Side-chain substitutions in an antibody Fv against regulator of nucleoside diphosphate kinase

The starting design is an antibody Fv modelled across strands, short helices and loops of regulator of nucleoside diphosphate kinase, from Pseudomonadota. Every structure and binding outcome here is computed, not measured.

Target: MTRQPTLTIARPDVERLETLIARSDADLSALENEIARAQVVEPEDMPADVIGMNSTARFIDDVTGATHTFTLVFPQDADIAAGRISILAPVGSALLGLSVGQTIDWPGPAGRTLQLRVLAVTPQSTHSAS

Starting Fv: VH: QVQLQESGPGLVKPSETLSLTCTVSGFSHLYDFVHWVRQAPGKGLEWLGVILTTYEKGYNTPFTSRLTISVDTSKNQFSLKLSSVTAADTAVYYCARFDFYGDGHWGQGTLVTVSS VL: EIVLTQSPDFQSVTPKEKVTITCRASQSAENNLHWYQQKPDQSPKLLIKHVSTLQSGIPSRFSGSGSGTDFTLTINSLEAEDAATYYCQQYDISRLTFGQGTKLEIK

In silico complex, binder last:
């Protein structure tokens, strides 16, 4: 019995994520469960509009028109000042697998929720040519 | 209501390390960003760096070799260390909390003078 | 990294006049452009966020406009208490960028 996975991940990224989770003392069971159910593809088969490891995504708040840009990375490459967010951060793990047109909810003050819509995804750059 | 308070020594000798603490009260958001900003006398605002409550951080390029920002979530305290200071590092130092709504909450600032 | 350039650097103004301050971004800031007021010995105070959204408690004589790379803060009928330095600021979640500031003095 096959069920649609919640996300699509490139095979090298699955292997690297599993190693990262196995090394971590933190409770990463939610991320681990999502990866276990993922549709695994070869890098050349990753959809261009889906956020994967090392992809850059631009989000828009349709109410204010504000935009935000992140690149989802492994922890060693994290640099918030450059917009590179670690997969281990709660923000980072929530981004994985979203596609253009989908929304993510961000908690805000006094029970407010900001809905950010994925406007664009730029797939892994030249660094991903391996 | 979110409130931020900077604290630390007002005077630091050249070549030493400047060390500041920002205590945040009323903090309830896991995804808020805490920034450090400074302002030299008579000058504009200069961004130093940012940290998430999840220990992810980033620094403005001129400061990457001298600046360390950290957090102790059990105390709601954010810390800044700037090594090898000179007179050019004399400034009012602010901590500020920002969220995705664009709401920024600033501390009152603390003056640090670098002088022998 | 985005660079914000304000104009003018300084302006001496008469009460009740209209004041316009501009901010030009080196690349599109979209709607992530905000305006702060700073009086001597005070921390910056948010006036307007997302280009044109006036903050609670800020007098209606303040307004913001613009898009893309060109933004304007307007003070209609300036009052003496508006003597301050004004900054445009861009916030892209992970970085704060400030204009160099515009100092307003009252004649």
């Amino acid at each position: 019995m096959t069920r649609q996975p919640t996300l699509t991940i490139a095979r090298p990224d699955v292997e690297r994520l599993e190693t990262l989770i196995a090394r971590s003392d933190a409770d990463l069971s939610a991320l681990e469960n999502e990866i276990a159910r993922a549709q695994v593809v070869e890098p050349e088969d990753m959809p261009a509009d889906v956020i994967g490891m090392n992809s850059t995504a631009r989000f828009i708040d349709d109410v204010t028109g504000a935009t935000h840009t992140f690149t989802l990375v492994f922890p060693q490459d994290a640099d918030i000042a450059a917009g590179r967010i670690s997969i281990l951060a709660p923000v980072g793990s929530a981004l994985l697998g979203l596609s253009v047109g989908q929304t993510i909810d961000w908690p805000g003050p006094a029970g407010r929720t900001l809905q950010l819509r994925v406007l664009a995804v730029t797939p892994q750059s030249t660094h991903s040519a391996s | 209501q979110v409130q931020l308070q900077e604290s630390g020594p007002g005077l630091v000798k050249p070549s030493e390390t400047l060390s500041l603490t920002c205590t945040v009260s009323g903090f309830s958001h896991l995804y808020d960003f805490v920034h450090w900003v400074r302002q030299a006398p008579g000058k504009g605002l200069e961004w130093l760096g940012v940290i998430l409550t999840t220990y992810e951080k980033g620094y403005n390029t001129p400061f990457t070799s001298r600046l360390t920002i950290s957090v102790d979530t059990s105390k709601n305290q954010f810390s800044l260390k700037l090594s090898s200071v000179t007179a050019a590092d004399t400034a009012v130092y602010y901590c500020a909390r920002f969220d995705f709504y664009g709401d920024g909450h600033w501390g009152q600032g603390t003056l640090v003078t670098v002088s022998s | 990294e985005i660079v914000l350039t304000q104009s003018p650097d300084f302006q001496s103004v008469t009460p009740k006049e209209k004041v316009t301050i501009t901010c030009r971004a080196s690349q599109s800031a979209e709607n992530n452009l905000h305006w702060y007021q700073q009086k001597p010995d005070q921390s910056p105070k948010l006036l307007i966020k997302h280009v044109s959204t006036l903050q609670s408690g800020i007098p209606s004589r303040f307004s913001g406009s613009g898009s893309g790379t060109d933004f304007t803060l307007t003070i209609n009928s300036l009052e003496a208490e508006d003597a301050a330095t004004y900054y445009c600021q861009q916030y892209d979640i992970s970085r704060l960028t400030f204009g160099q500031g515009t100092k307003l003095e009252i004649k």

HC and LC mark the binder's heavy and light chains, each numbered sequentially rather than by an antibody scheme. Residues without a prefix belong to the target.

HC F33, HC V50 and HC L52 gather around target I80, whose backbone hydrogen-bonds to HC K57 and LC S94. HC Y31 lies against P90, V91, W106 and P107, and HC F100 against H68, W106, L114 and L116. CDR-L1 makes polar contacts with R58, T64 and T67.

Step 1. LC E30D is a predicted improvement over the start. This CDR-L1 glutamate forms a salt bridge with R58 and a hydrogen bond to T67. Aspartate keeps both and also rests against T67, so the shorter acid probably fits this strand surface more snugly, with less flexibility to lose. The variant becomes the running best.

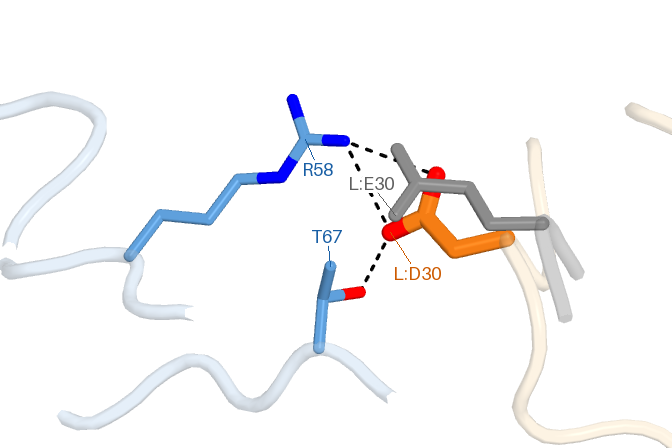
LC E30D beside R58 and T67, with the old side chain gray, the new one orange and target residues blue. Dashes in these pictures mark polar contacts in a single prediction; only those that persist from model to model count as bonds in the text.

Step 2. For HC F100Y/LC N32E, the call is much weaker predicted binding than the running best. HC F100, in CDR-H3, sits among F59, H68, F70, L114 and L116, while LC N32 hydrogen-bonds to the T67 backbone. The variant cannot be placed reliably. A hydroxyl in a greasy pocket or a charge against backbone could each be costly, but their effects can't be separated.

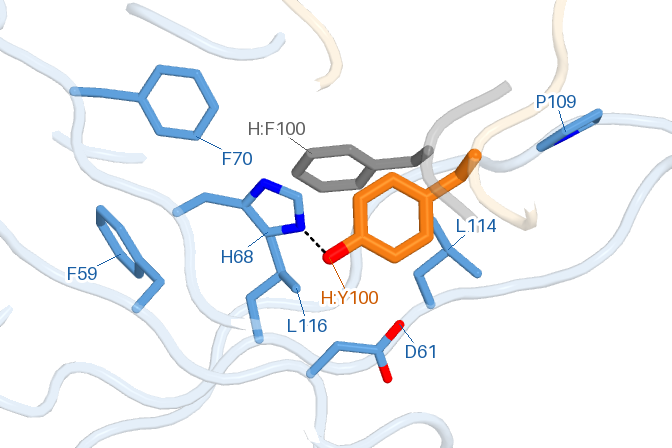
HC F100Y with target F59, H68, F70, L114 and L116.

Step 3. In a word, the prediction for HC G58R/HC F100D is worse, and by a lot. HC G58 only grazes D79, I80 and A81, and arginine may not fit there. Aspartate at HC 100 would trade a ring for a charge among hydrophobic side chains. With no dependable pose, both explanations remain inferences.

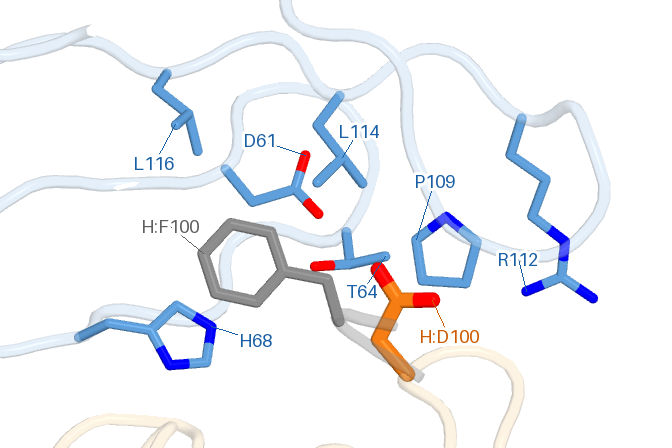
HC F100D laid onto the earlier design's pose, near target D61, H68, L114 and L116.

Step 4. Against the target, the LC N32P form is predicted to perform far worse than the running best. Proline cannot donate a hydrogen bond to the T67 backbone as asparagine can, and it may bend CDR-L1 away from that strand. This substitution alone leaves the binding mode uncertain.

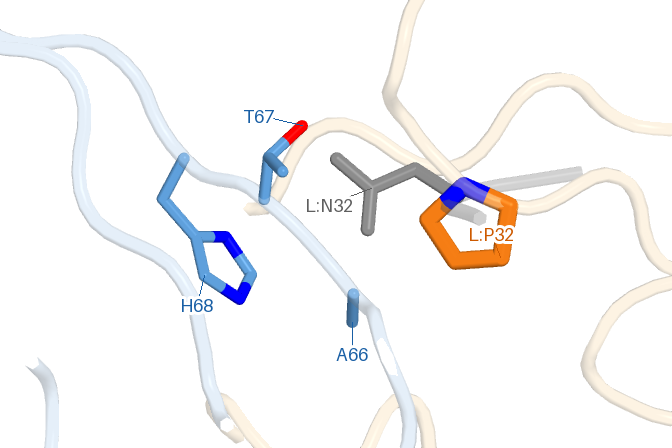
LC N32P alongside target A66, T67 and H68.

Step 5. Think of HC Y31L/HC D103N as a downgrade to predicted binding. The CDR-H1 tyrosine covers P90 and W106 through P109 and hydrogen-bonds to W106, whereas leucine reaches only W106. Neutralizing HC D103 in CDR-H3 also removes its salt bridge with R112. Either loss could explain the decline.

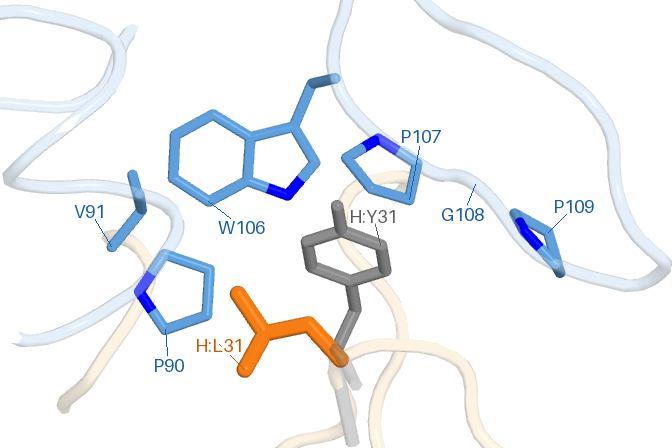
HC Y31L with target P90, V91 and W106 through P109.

Step 6. Introduced into the running best, HC Y31F/HC L52Y/HC Y101R produces a predicted gain in binding. Where HC L52 touched I80, tyrosine reaches I85, A89, P90 and V91 and hydrogen-bonds to the V91 backbone. At HC 101, arginine gives up contact with R112 and the T113 backbone, but forms a salt bridge with D61 and lies along V63, T64 and L114. HC F31 keeps P107 through P109 while losing the W106 hydrogen bond. The new polar anchors plausibly outweigh the losses, though no substitution is isolated. All three carry forward.

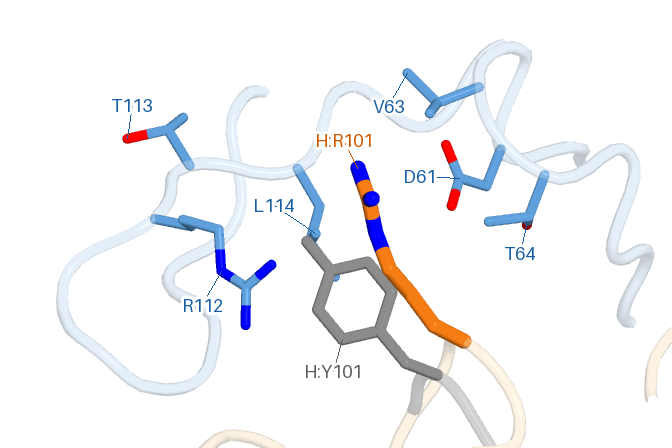
HC Y101R among target D61, V63, T64, R112, T113 and L114.

Step 7. HC Y52F marks a steep decline in predicted affinity from the running best. Without its hydroxyl, this CDR-H2 ring loses the V91 backbone bond and touches only I80, as leucine did. HC L30 also loses its contacts with P90, W106 and P107. The hydroxyl therefore seems to hold the ring in place and may help seat neighboring CDR-H1.

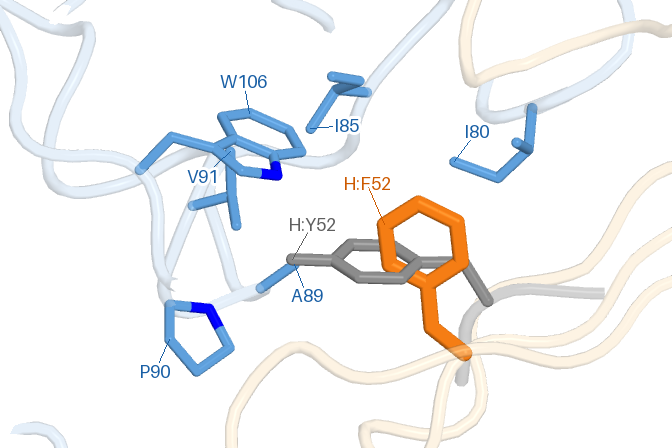
HC Y52F with target I80, I85, A89, P90 and V91.

Step 8. The call on HC F33Y/LC I93Y/LC S94N is sharply weakened predicted binding. In the running best, HC F33 and LC S94 flank I80, and LC I93 in CDR-L3 meets H68 and F70. Every replacement is bulkier, so crowding is plausible, but there is no trustworthy pose to check it against.

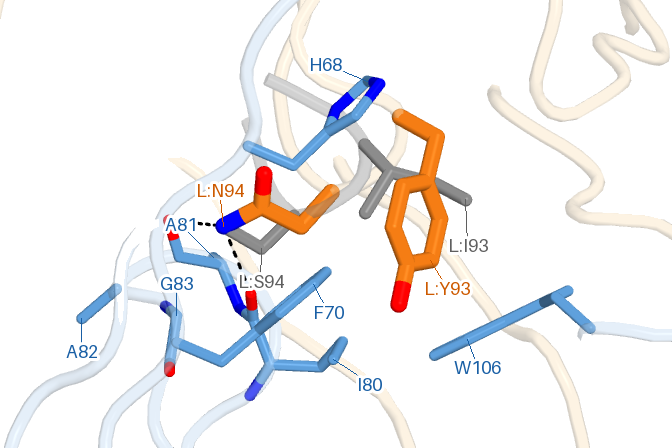
LC I93Y/LC S94N near target H68, F70, I80 and A81.

Step 9. If I had to sum up the prediction for HC F31Y/HC E56G in a word, it'd be better. The restored tyrosine regains W106 and lets go of P109. Glycine at HC 56 gives up glutamate's contacts with S86 and A89, but adjacent HC Y55 now settles onto L88, A89 and P90. Glycine may let CDR-H2 bring that ring down, although either substitution could contribute. Both join the running best.

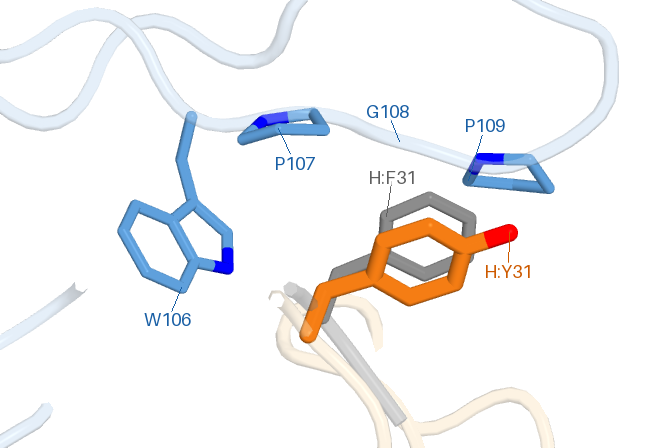
HC F31Y against target W106, P107, G108 and P109.

Step 10. The HC Y31F/HC G58P/HC Y59I form is expected to bind far worse than the running best. No clear pose emerges. HC G58 and HC Y59 only skim the surface around A81, so their contacts explain little. Phenylalanine at HC 31 is tolerated in step 6, so I suspect distortion of CDR-H2, perhaps disturbing the backbone bond between HC K57 and I80.

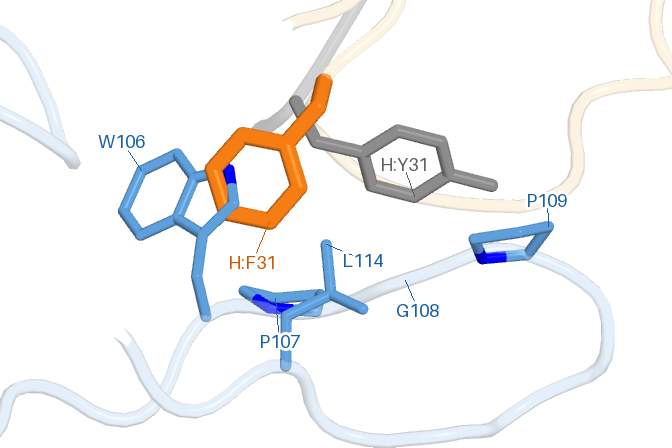
HC Y31F laid onto the earlier design's pose, with target W106 through P109 and L114.

Step 11. Consider HC Y31F/HC Y55E/LC N31S a predicted downgrade. Glutamate at HC 55 finds no lasting contact where tyrosine covered the nonpolar L88, A89 and P90. LC S31 still touches G65 but lacks asparagine's bond to the T64 backbone, and HC F31 trades W106 for P109. Any of these could contribute.

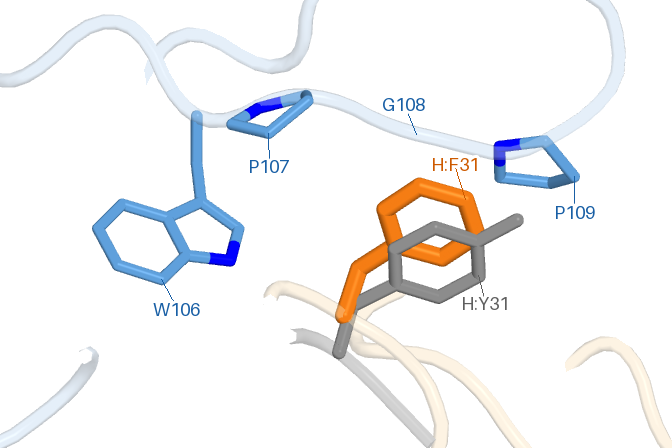
HC Y31F beside target W106, P107, G108 and P109.

Step 12. Put into the running best, HC Y55D/HC F100M produces a large loss in modelled binding. Aspartate, like glutamate, leaves the L88 to P90 patch. Methionine preserves the backbone hydrogen bond to H68 and picks up L114, but loses F70, V91 and L116. A flexible chain probably fills this pocket less well than a ring, though its share of the loss is unknown.

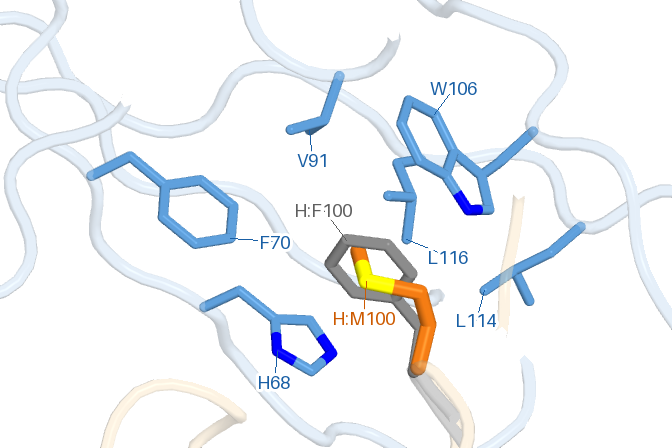
HC F100M among target H68, F70, V91, W106, L114 and L116.

Step 13. For HC Y31I/HC Y55S/LC I93L, predicted affinity falls far below the running best. The substitutions remove the rings lying on W106 to G108 and L88 to P90, and reshape the side chain touching F70. Lost aromatic packing is a reasonable guess, but the variant's placement is too uncertain to confirm it.

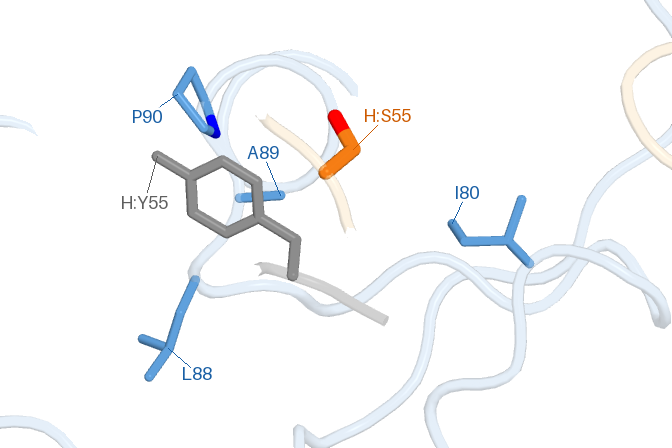
HC Y55S with target I80, L88, A89 and P90.

Step 14. HC Y31F/LC D30K comes out weaker than the running best in the prediction. HC F31 touches the same residues as tyrosine here, which points toward the charge reversal. LC K30 still lies against R58, but the salt bridge and the T67 hydrogen bond are gone, and positive charge now faces positive charge.

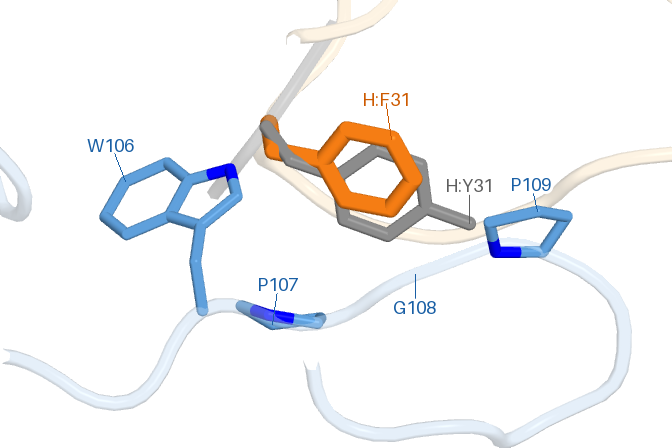
HC Y31F next to target W106 through P109.

The best design overall comes from step 9 and is predicted to bind far better than the start. It carries HC L52Y/HC E56G/HC Y101R/LC E30D, with HC 31 back at tyrosine.

Final Fv: VH: QVQLQESGPGLVKPSETLSLTCTVSGFSHLYDFVHWVRQAPGKGLEWLGVIYTTYGKGYNTPFTSRLTISVDTSKNQFSLKLSSVTAADTAVYYCARFDFRGDGHWGQGTLVTVSS VL: EIVLTQSPDFQSVTPKEKVTITCRASQSADNNLHWYQQKPDQSPKLLIKHVSTLQSGIPSRFSGSGSGTDFTLTINSLEAEDAATYYCQQYDISRLTFGQGTKLEIK

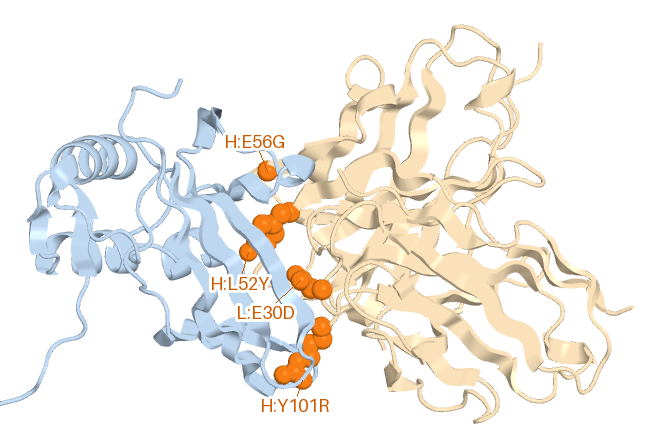
The final complex, with the target pale blue, the binder pale orange and side chains that differ from the start as orange spheres.

The predictions favor aromatic side chains on this target's nonpolar patches: HC F100 between H68, F70 and W106, HC Y55 over L88 to P90, and a ring at HC 31 along P107 and G108. The cleanest evidence is for tyrosine at HC 52, whose hydroxyl reaches the V91 backbone. At the polar sites, they favor aspartate at LC 30 facing R58 and asparagine at LC 32 on the T67 backbone. Arginine at HC 101 facing D61 and glycine at HC 56 are supported only in combinations.

They disfavor proline at LC 32 and removal of the HC 52 hydroxyl. Combined substitutions also argue against acids at HC 55, replacing HC F100, lysine opposite R58, and extra bulk or proline in the residues around I80.